The site on this target, a TrpR-like protein (YerC/YecD) from the Microgenomates group, posed a problem of mixed chemistry. Aromatic and aliphatic side chains lay among lysines and arginines, so a binder had to cover greasy surface while accommodating the charges around it. All structures and outcomes described here were predicted by computation, and none was measured in an assay.

The target sequence: MPQISKRKLDKDIEKEIFKQFWNSLARVKDSETASQFYSDLLTETEKVMLAKRFTVSILLIRGKNPSEIKNTIHVTYSTIGSVASWVKNAKPATRKLLTALSNHKEWENILDRIEEVLDKLPPRYGSNWSEAGKEKWKRTKARSTRRALR

The starting binder, a 65-residue minibinder: DEEEKEELEEMIEIVEEYIDYFEEETESFLDAGDDDYEIKMHYALILMLLQEIKEELKRRLKKLQ

Predicted complex (target, then binder):
Amino acid sequence: MPQISKRKLDKDIEKEIFKQFWNSLARVKDSETASQFYSDLLTETEKVMLAKRFTVSILLIRGKNPSEIKNTIHVTYSTIGSVASWVKNAKPATRKLLTALSNHKEWENILDRIEEVLDKLPPRYGSNWSEAGKEKWKRTKARSTRRALR
Amino acid sequence: DEEEKEELEEMIEIVEEYIDYFEEETESFLDAGDDDYEIKMHYALILMLLQEIKEELKRRLKKLQ
Repeated sequence: MPQISKRKLDKDIEKEIFKQFWNSLARVKDSETASQFYSDLLTETEKVMLAKRFTVSILLIRGKNPSEIKNTIHVTYSTIGSVASWVKNAKPATRKLLTALSNHKEWENILDRIEEVLDKLPPRYGSNWSEAGKEKWKRTKARSTRRALR
Repeated sequence: DEEEKEELEEMIEIVEEYIDYFEEETESFLDAGDDDYEIKMHYALILMLLQEIKEELKRRLKKLQ
């Protein structure tokens, strides 16, 4: 058998550990197990950062720009840029998944609240105020329609 | 060094294989009309974490070039 260096053996072990972890996540088929796994694995700081990154991704799918996102979510522009790159380059199934989540009722109520707060801010300096008013009216009507259809 | 560069490239390929796997699983349950919110969140978090790992590996690889 060819001789394997210590560094090569150590890296083979690291690859095996990596594979076993993600294979274990692939076996998780129920939501309660998934939730418990993340709760036990991640620190509170990590959970908060993931929640913020995920919220940023949903806001981007909903068409919010980085300035609007920063005004609502306490994250850096660097974080927003990283998430935007992921959303922009997302493969088809990932994009479908994010879109489906952005339309889910658990997120819809949160996003409607965020949009209401943002719509109270003046349009950006130099923007078309008439067009901005039309877009605000469209969003307000859409939210009212959703609430009426309950 | 060249050995570390080669190892980073190999790890990036492995991460991409897992991204492809979870992408295929996601496509399958979305096509089946699965409406389970918690499962959707599970796969979204996996894909986000794997992408972060890939980007970090790419950053480390760039520093060796």

The binder met the target with two helices joined by a loop. Each design was made from the best sequence so far, called the parent sequence, and compared with it.

After E23R and Y37T, the predicted interface was much less stable. In the parent sequence, E23 on the first helix had hydrogen-bonded to the target's T94 and the backbone of A93 and T94, while Y37 on the second had lain against the target's L101, H104, E106 and W107. The design had no reliable pose, but arginine plausibly clashed in charge with the target's nearby K91, and threonine offered little of the ring's surface.

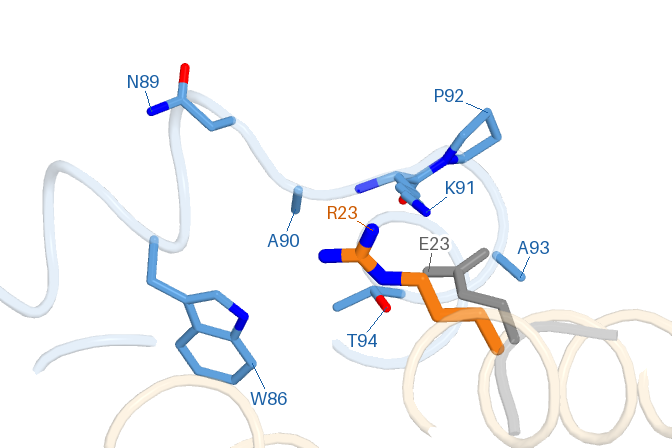
E23R laid onto the parent's pose near target K91, A93 and T94, with the old side chain gray, the new one orange and target residues blue. Throughout, dashed lines are the polar contacts of just the one model drawn; the text counts only contacts that most of the models share.

For E23D with Y37F, the computed call was worse. The shorter aspartate kept a hydrogen bond to the target's T94 but lost the backbone bonds. Phenylalanine kept tyrosine's neighbours but, lacking the hydroxyl, lost the bond to the target's W107. Either polar loss could have mattered.

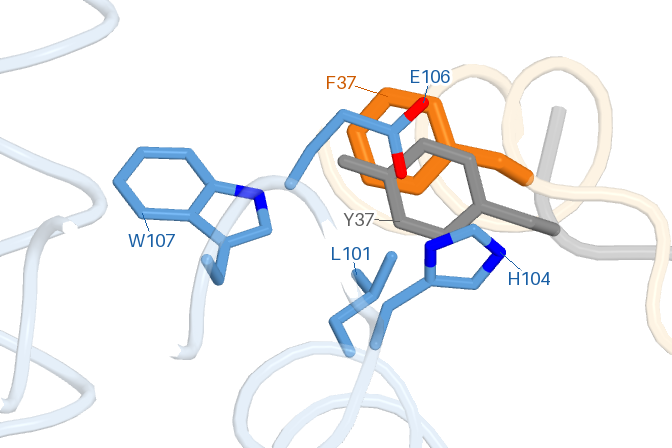
Y37F beside target L101, H104, E106 and W107.

Swapping in D36N and I39M gave a far weaker predicted binder. D36, in the binder's loop, had only grazed the target's S31, while I39 had rested against target K29, D30 and S31. No dependable pose emerged to show whether the lost charge or the more flexible methionine was responsible.

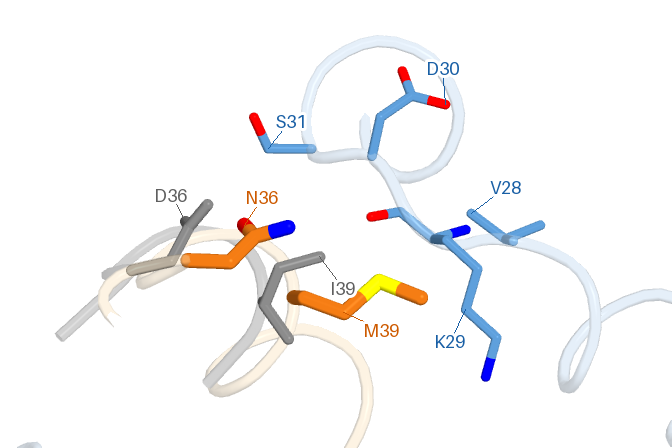
I39M and D36N laid onto the parent's pose near target K29, D30 and S31.

With E25Q and A44R, modelled binding deteriorated sharply, leaving the binder's position uncertain. Glutamine could not keep E25's salt bridge to the target's K29. A44 had faced the target's F54 and L97, probably a poor place for a long, charged arginine.

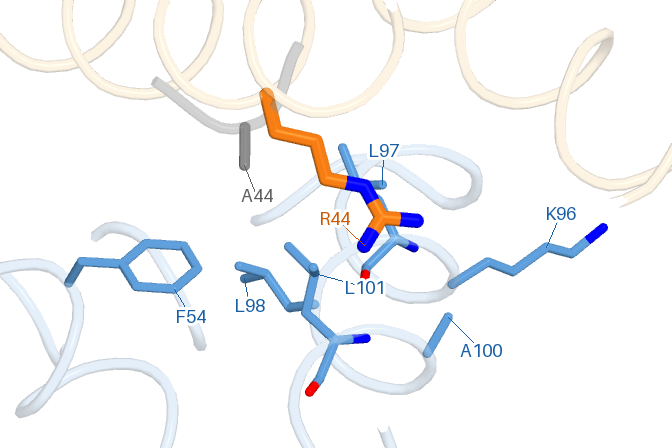
A44R laid onto the parent's pose near target F54, L97, L98 and L101.

With E10Q and Y18L, the predicted complex seemed far more loosely bound. E10 had formed a salt bridge with the target's K15. Y18 had lain across target F18, K19, W22 and N23, hydrogen-bonding to N23 and the K19 backbone. The new pose was unreliable, but neither the charge pairing nor the hydroxyl's bonds could have survived.

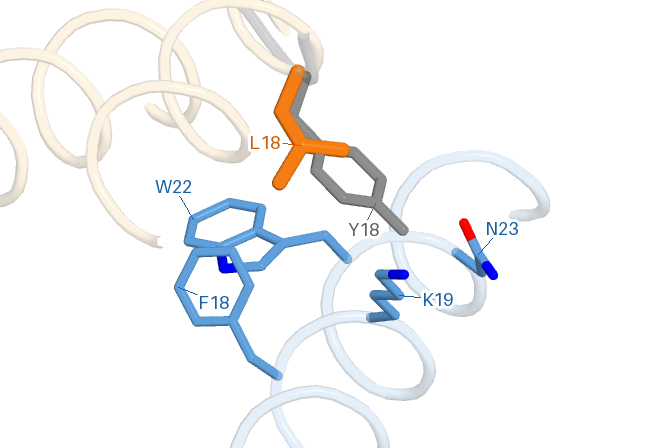
Y18L laid onto the parent's pose near target F18, K19, W22 and N23.

With E3Y and D31E introduced, predicted affinity held roughly steady. Both positions, on the first helix, had been marginal to the interface. Y3 gained contact with the target's K11 and a hydrogen bond to its E14, while E31 found no lasting partner. These peripheral differences apparently counted for little, and the starting binder remained the parent sequence.

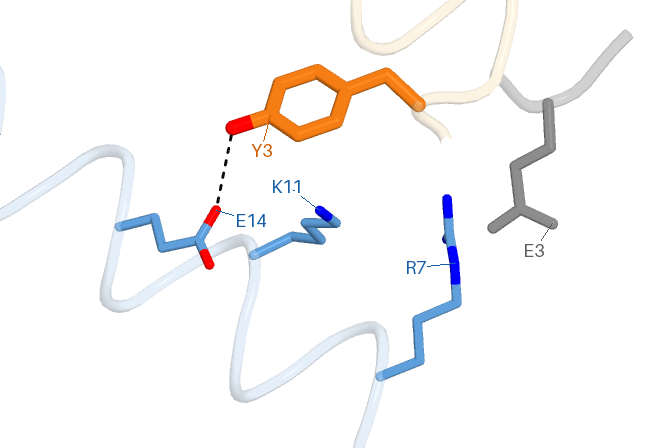
E3Y near target R7, K11 and E14, with the old binder laid onto the new pose.

The modelled interface after E27K and Y43A was far less stable, with no trustworthy pose. E27 had only brushed the target's A93, and Y43 its K29 and L97, so the contacts did not explain the loss. The changes may have disturbed the binder's own fold or charge balance.

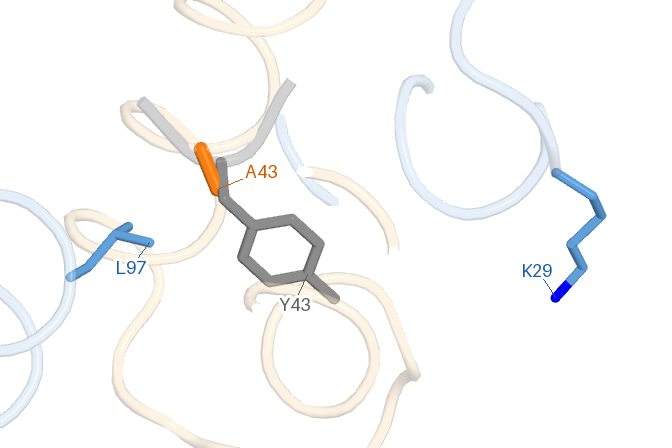
Y43A near target K29 and L97.

For F29W with I39H, the predicted verdict was much worse. F29 had touched the target's L97, and I39 the target loop around D30. A larger ring at the first position or a polar one at the second may have fitted poorly, though the binder could not be placed reliably enough to tell.

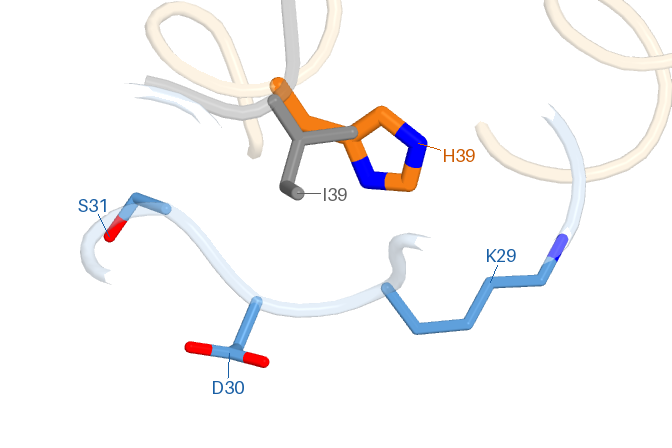
I39H laid onto the parent's pose near target K29, D30 and S31.

Substituting T26I and Y37V left a much weaker binder in the prediction, again without a settled pose. Isoleucine added bulk where T26 had met the target's A93 and L97. Valine, like threonine earlier, was probably too short to span the patch from the target's L101 to W107.

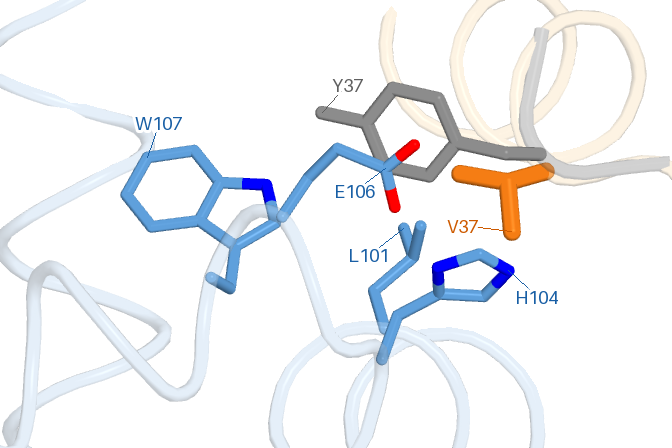
Y37V laid onto the parent's pose near target L101, H104, E106 and W107.

For H42N and I53V, computed binding deteriorated greatly, and the pose was undefined. The binder's H42 had nestled among target L25, V28, A34 and Y38, hydrogen-bonding to Y38 and the L25 backbone. Asparagine may have been unable to both fill that space and reach those partners. Valine shortened a side chain that had met the target's F18 and W22.

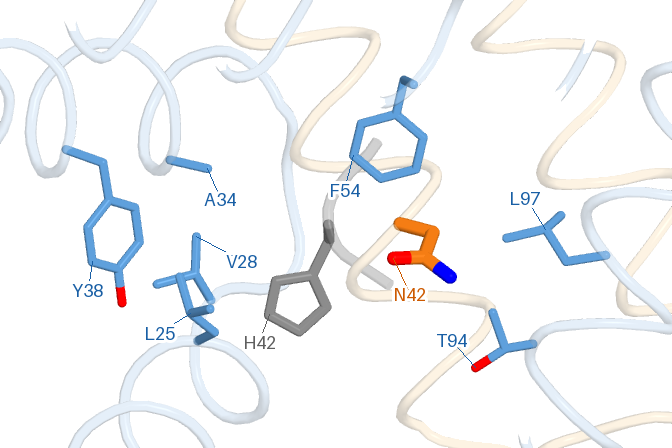
H42N among target L25, V28, A34 and Y38.

With L49M and E52W, the modelled complex seemed more tightly bound. On the binder's second helix, methionine kept leucine's contacts with the target's W22 and L50. Tryptophan gave up a salt bridge to the target's R53 and instead lay against that arginine and the target's M49. A broad ring can cover both kinds of side chain, which plausibly outweighed the lost charge pair, although neither change was tested alone. This design became the parent sequence.

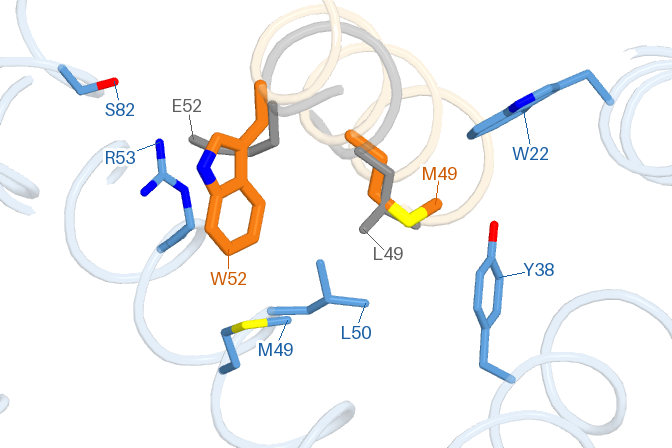
L49M and E52W near target W22, M49, L50 and R53.

With E23A and I39L introduced, expected affinity fell steeply. Alanine still touched the target's K91 but lost every hydrogen bond the glutamate had made around A93 and T94. Leucine kept isoleucine's contacts, which pointed toward position 23, although the binder's H42 also lost touch with the target's L25.

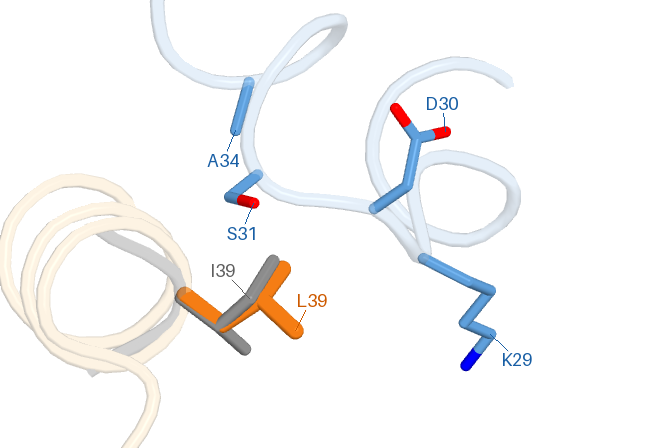
I39L beside target K29, D30, S31 and A34.

After Y37M and Y43E, the computed interface was much less stable. Methionine still reached the target's H104, E106 and W107, but lost L101 and the hydrogen bond to W107, suggesting that a flexible chain was a poor stand-in for tyrosine. E43 put a charge near the target's greasy L97, and the binder's H42 lost a backbone hydrogen bond with target Y38.

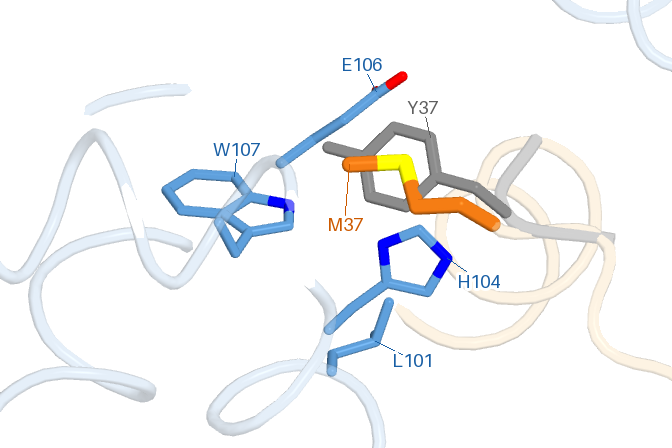
Y37M beside target L101, H104, E106 and W107.

For L47W with Q51N, the modelled call was better. The binder's L47 had only skimmed the target's W86, T94 and L97, whereas tryptophan settled against W86, V87, A90, T94 and L98. N51 kept glutamine's contact with W86, so filling an underused hydrophobic hollow was the likelier, though unisolated, cause. The binder's E23 also traded its bonds to the target's A93 and T94 backbone for one to the K91 backbone. Both changes joined L49M and E52W in the parent sequence.

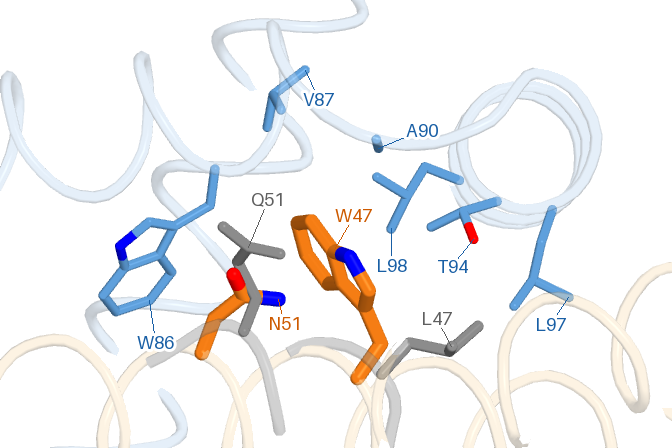
L47W and Q51N near target W86, V87, A90, T94 and L98.

Swapping in A44L and L50Q produced a far weaker predicted binder. Leucine made fuller contact than alanine with the target's F54, L97, L98 and L101, but the binder's first helix lost contacts with target L25, A26 and L97, as though wedged away. Glutamine also set a polar group against the target's W22.

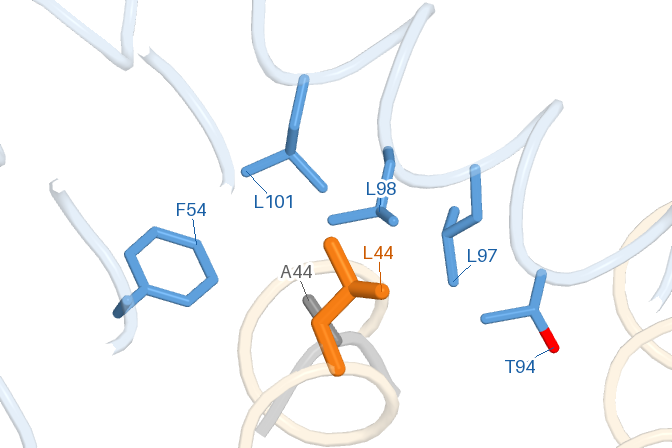
A44L among target F54, L97, L98 and L101.

With K40R and A44S, predicted binding deteriorated severely, and no convincing pose remained. K40 had lain along the target's L97 and L101, with A44 near the same leucines. A bulkier charged head or a hydroxyl may have suited this nonpolar surface poorly.

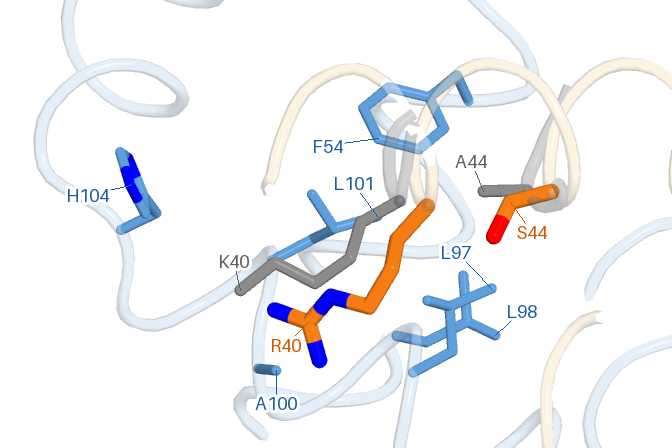
K40R and A44S laid onto the parent's pose near target F54, L97 and L101.

With E23W and D36Y, the computed complex seemed much more loosely bound, and the binder shifted. W23 met the target's A26, abandoning the glutamate's hydrogen bonds to T94 and the K91 backbone. Y36 lost the aspartate's bond to the target's S31 and found no steady replacement. Large rings apparently could not substitute for these polar links.

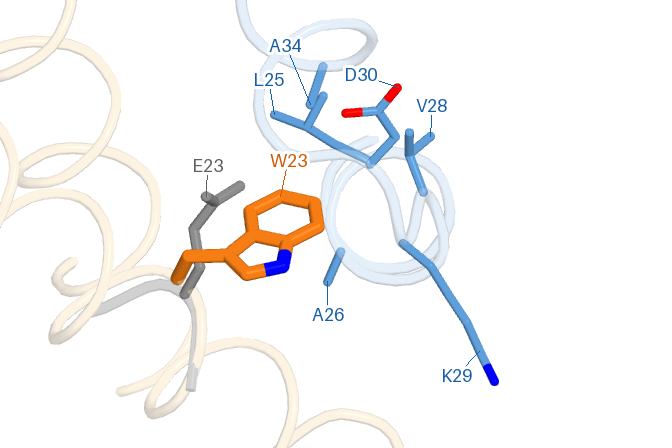
E23W near target L25, A26 and K29, with the old binder laid onto the new pose.

With Y18D and E55M introduced, modelled affinity fell. Aspartate touched only the target's F18, giving up tyrosine's contacts with K19, W22 and N23. Methionine stayed against the target's S82 and W86 but lost the glutamate's hydrogen bonds to them. Both losses plausibly contributed.

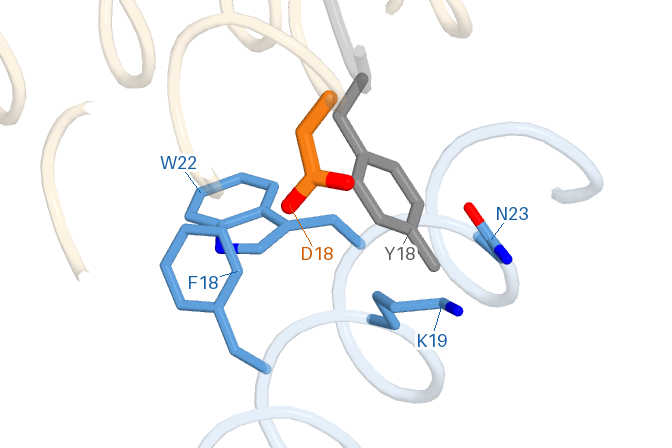
Y18D near target F18, K19, W22 and N23.

The best design overall carried L47W, L49M, Q51N and E52W. It was predicted to bind better than the starting binder, with a confidently modelled interface.

Its sequence: DEEEKEELEEMIEIVEEYIDYFEEETESFLDAGDDDYEIKMHYALIWMMLNWIKEELKRRLKKLQ

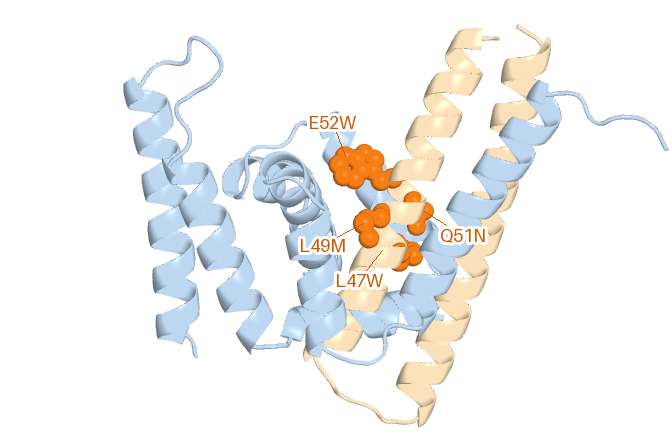
The whole final complex, with the target pale blue, the binder pale orange and the side chains that differ from the start as orange spheres.

The predictions favored a large hydrophobic face on the binder's second helix: tryptophan at 47 in the hollow by target W86, V87 and L98, tryptophan at 52 against target M49 and R53, and nonpolar residues at 49 and 50 by target W22. They also favored keeping tyrosine at 18 beside target K19, W22 and N23, tyrosine at 37 beside target L101 and H104, and histidine at 42 between target L25 and Y38. Glutamate at 23 outperformed every design that replaced it, plausibly because it had the length and chemistry to hydrogen-bond around target K91 and T94. Acidic residues at 10 and 25 paired with target K15 and K29.

The designs predicted to fare poorly argued against shrinking those tyrosines, removing polar links, or replacing the small, nonpolar A44. Added bulk appeared useful where a greasy surface lay uncovered, while new contacts at the rim, at position 3, brought no evident gain. Because the changes came in pairs, each of these single-position preferences remained an inference.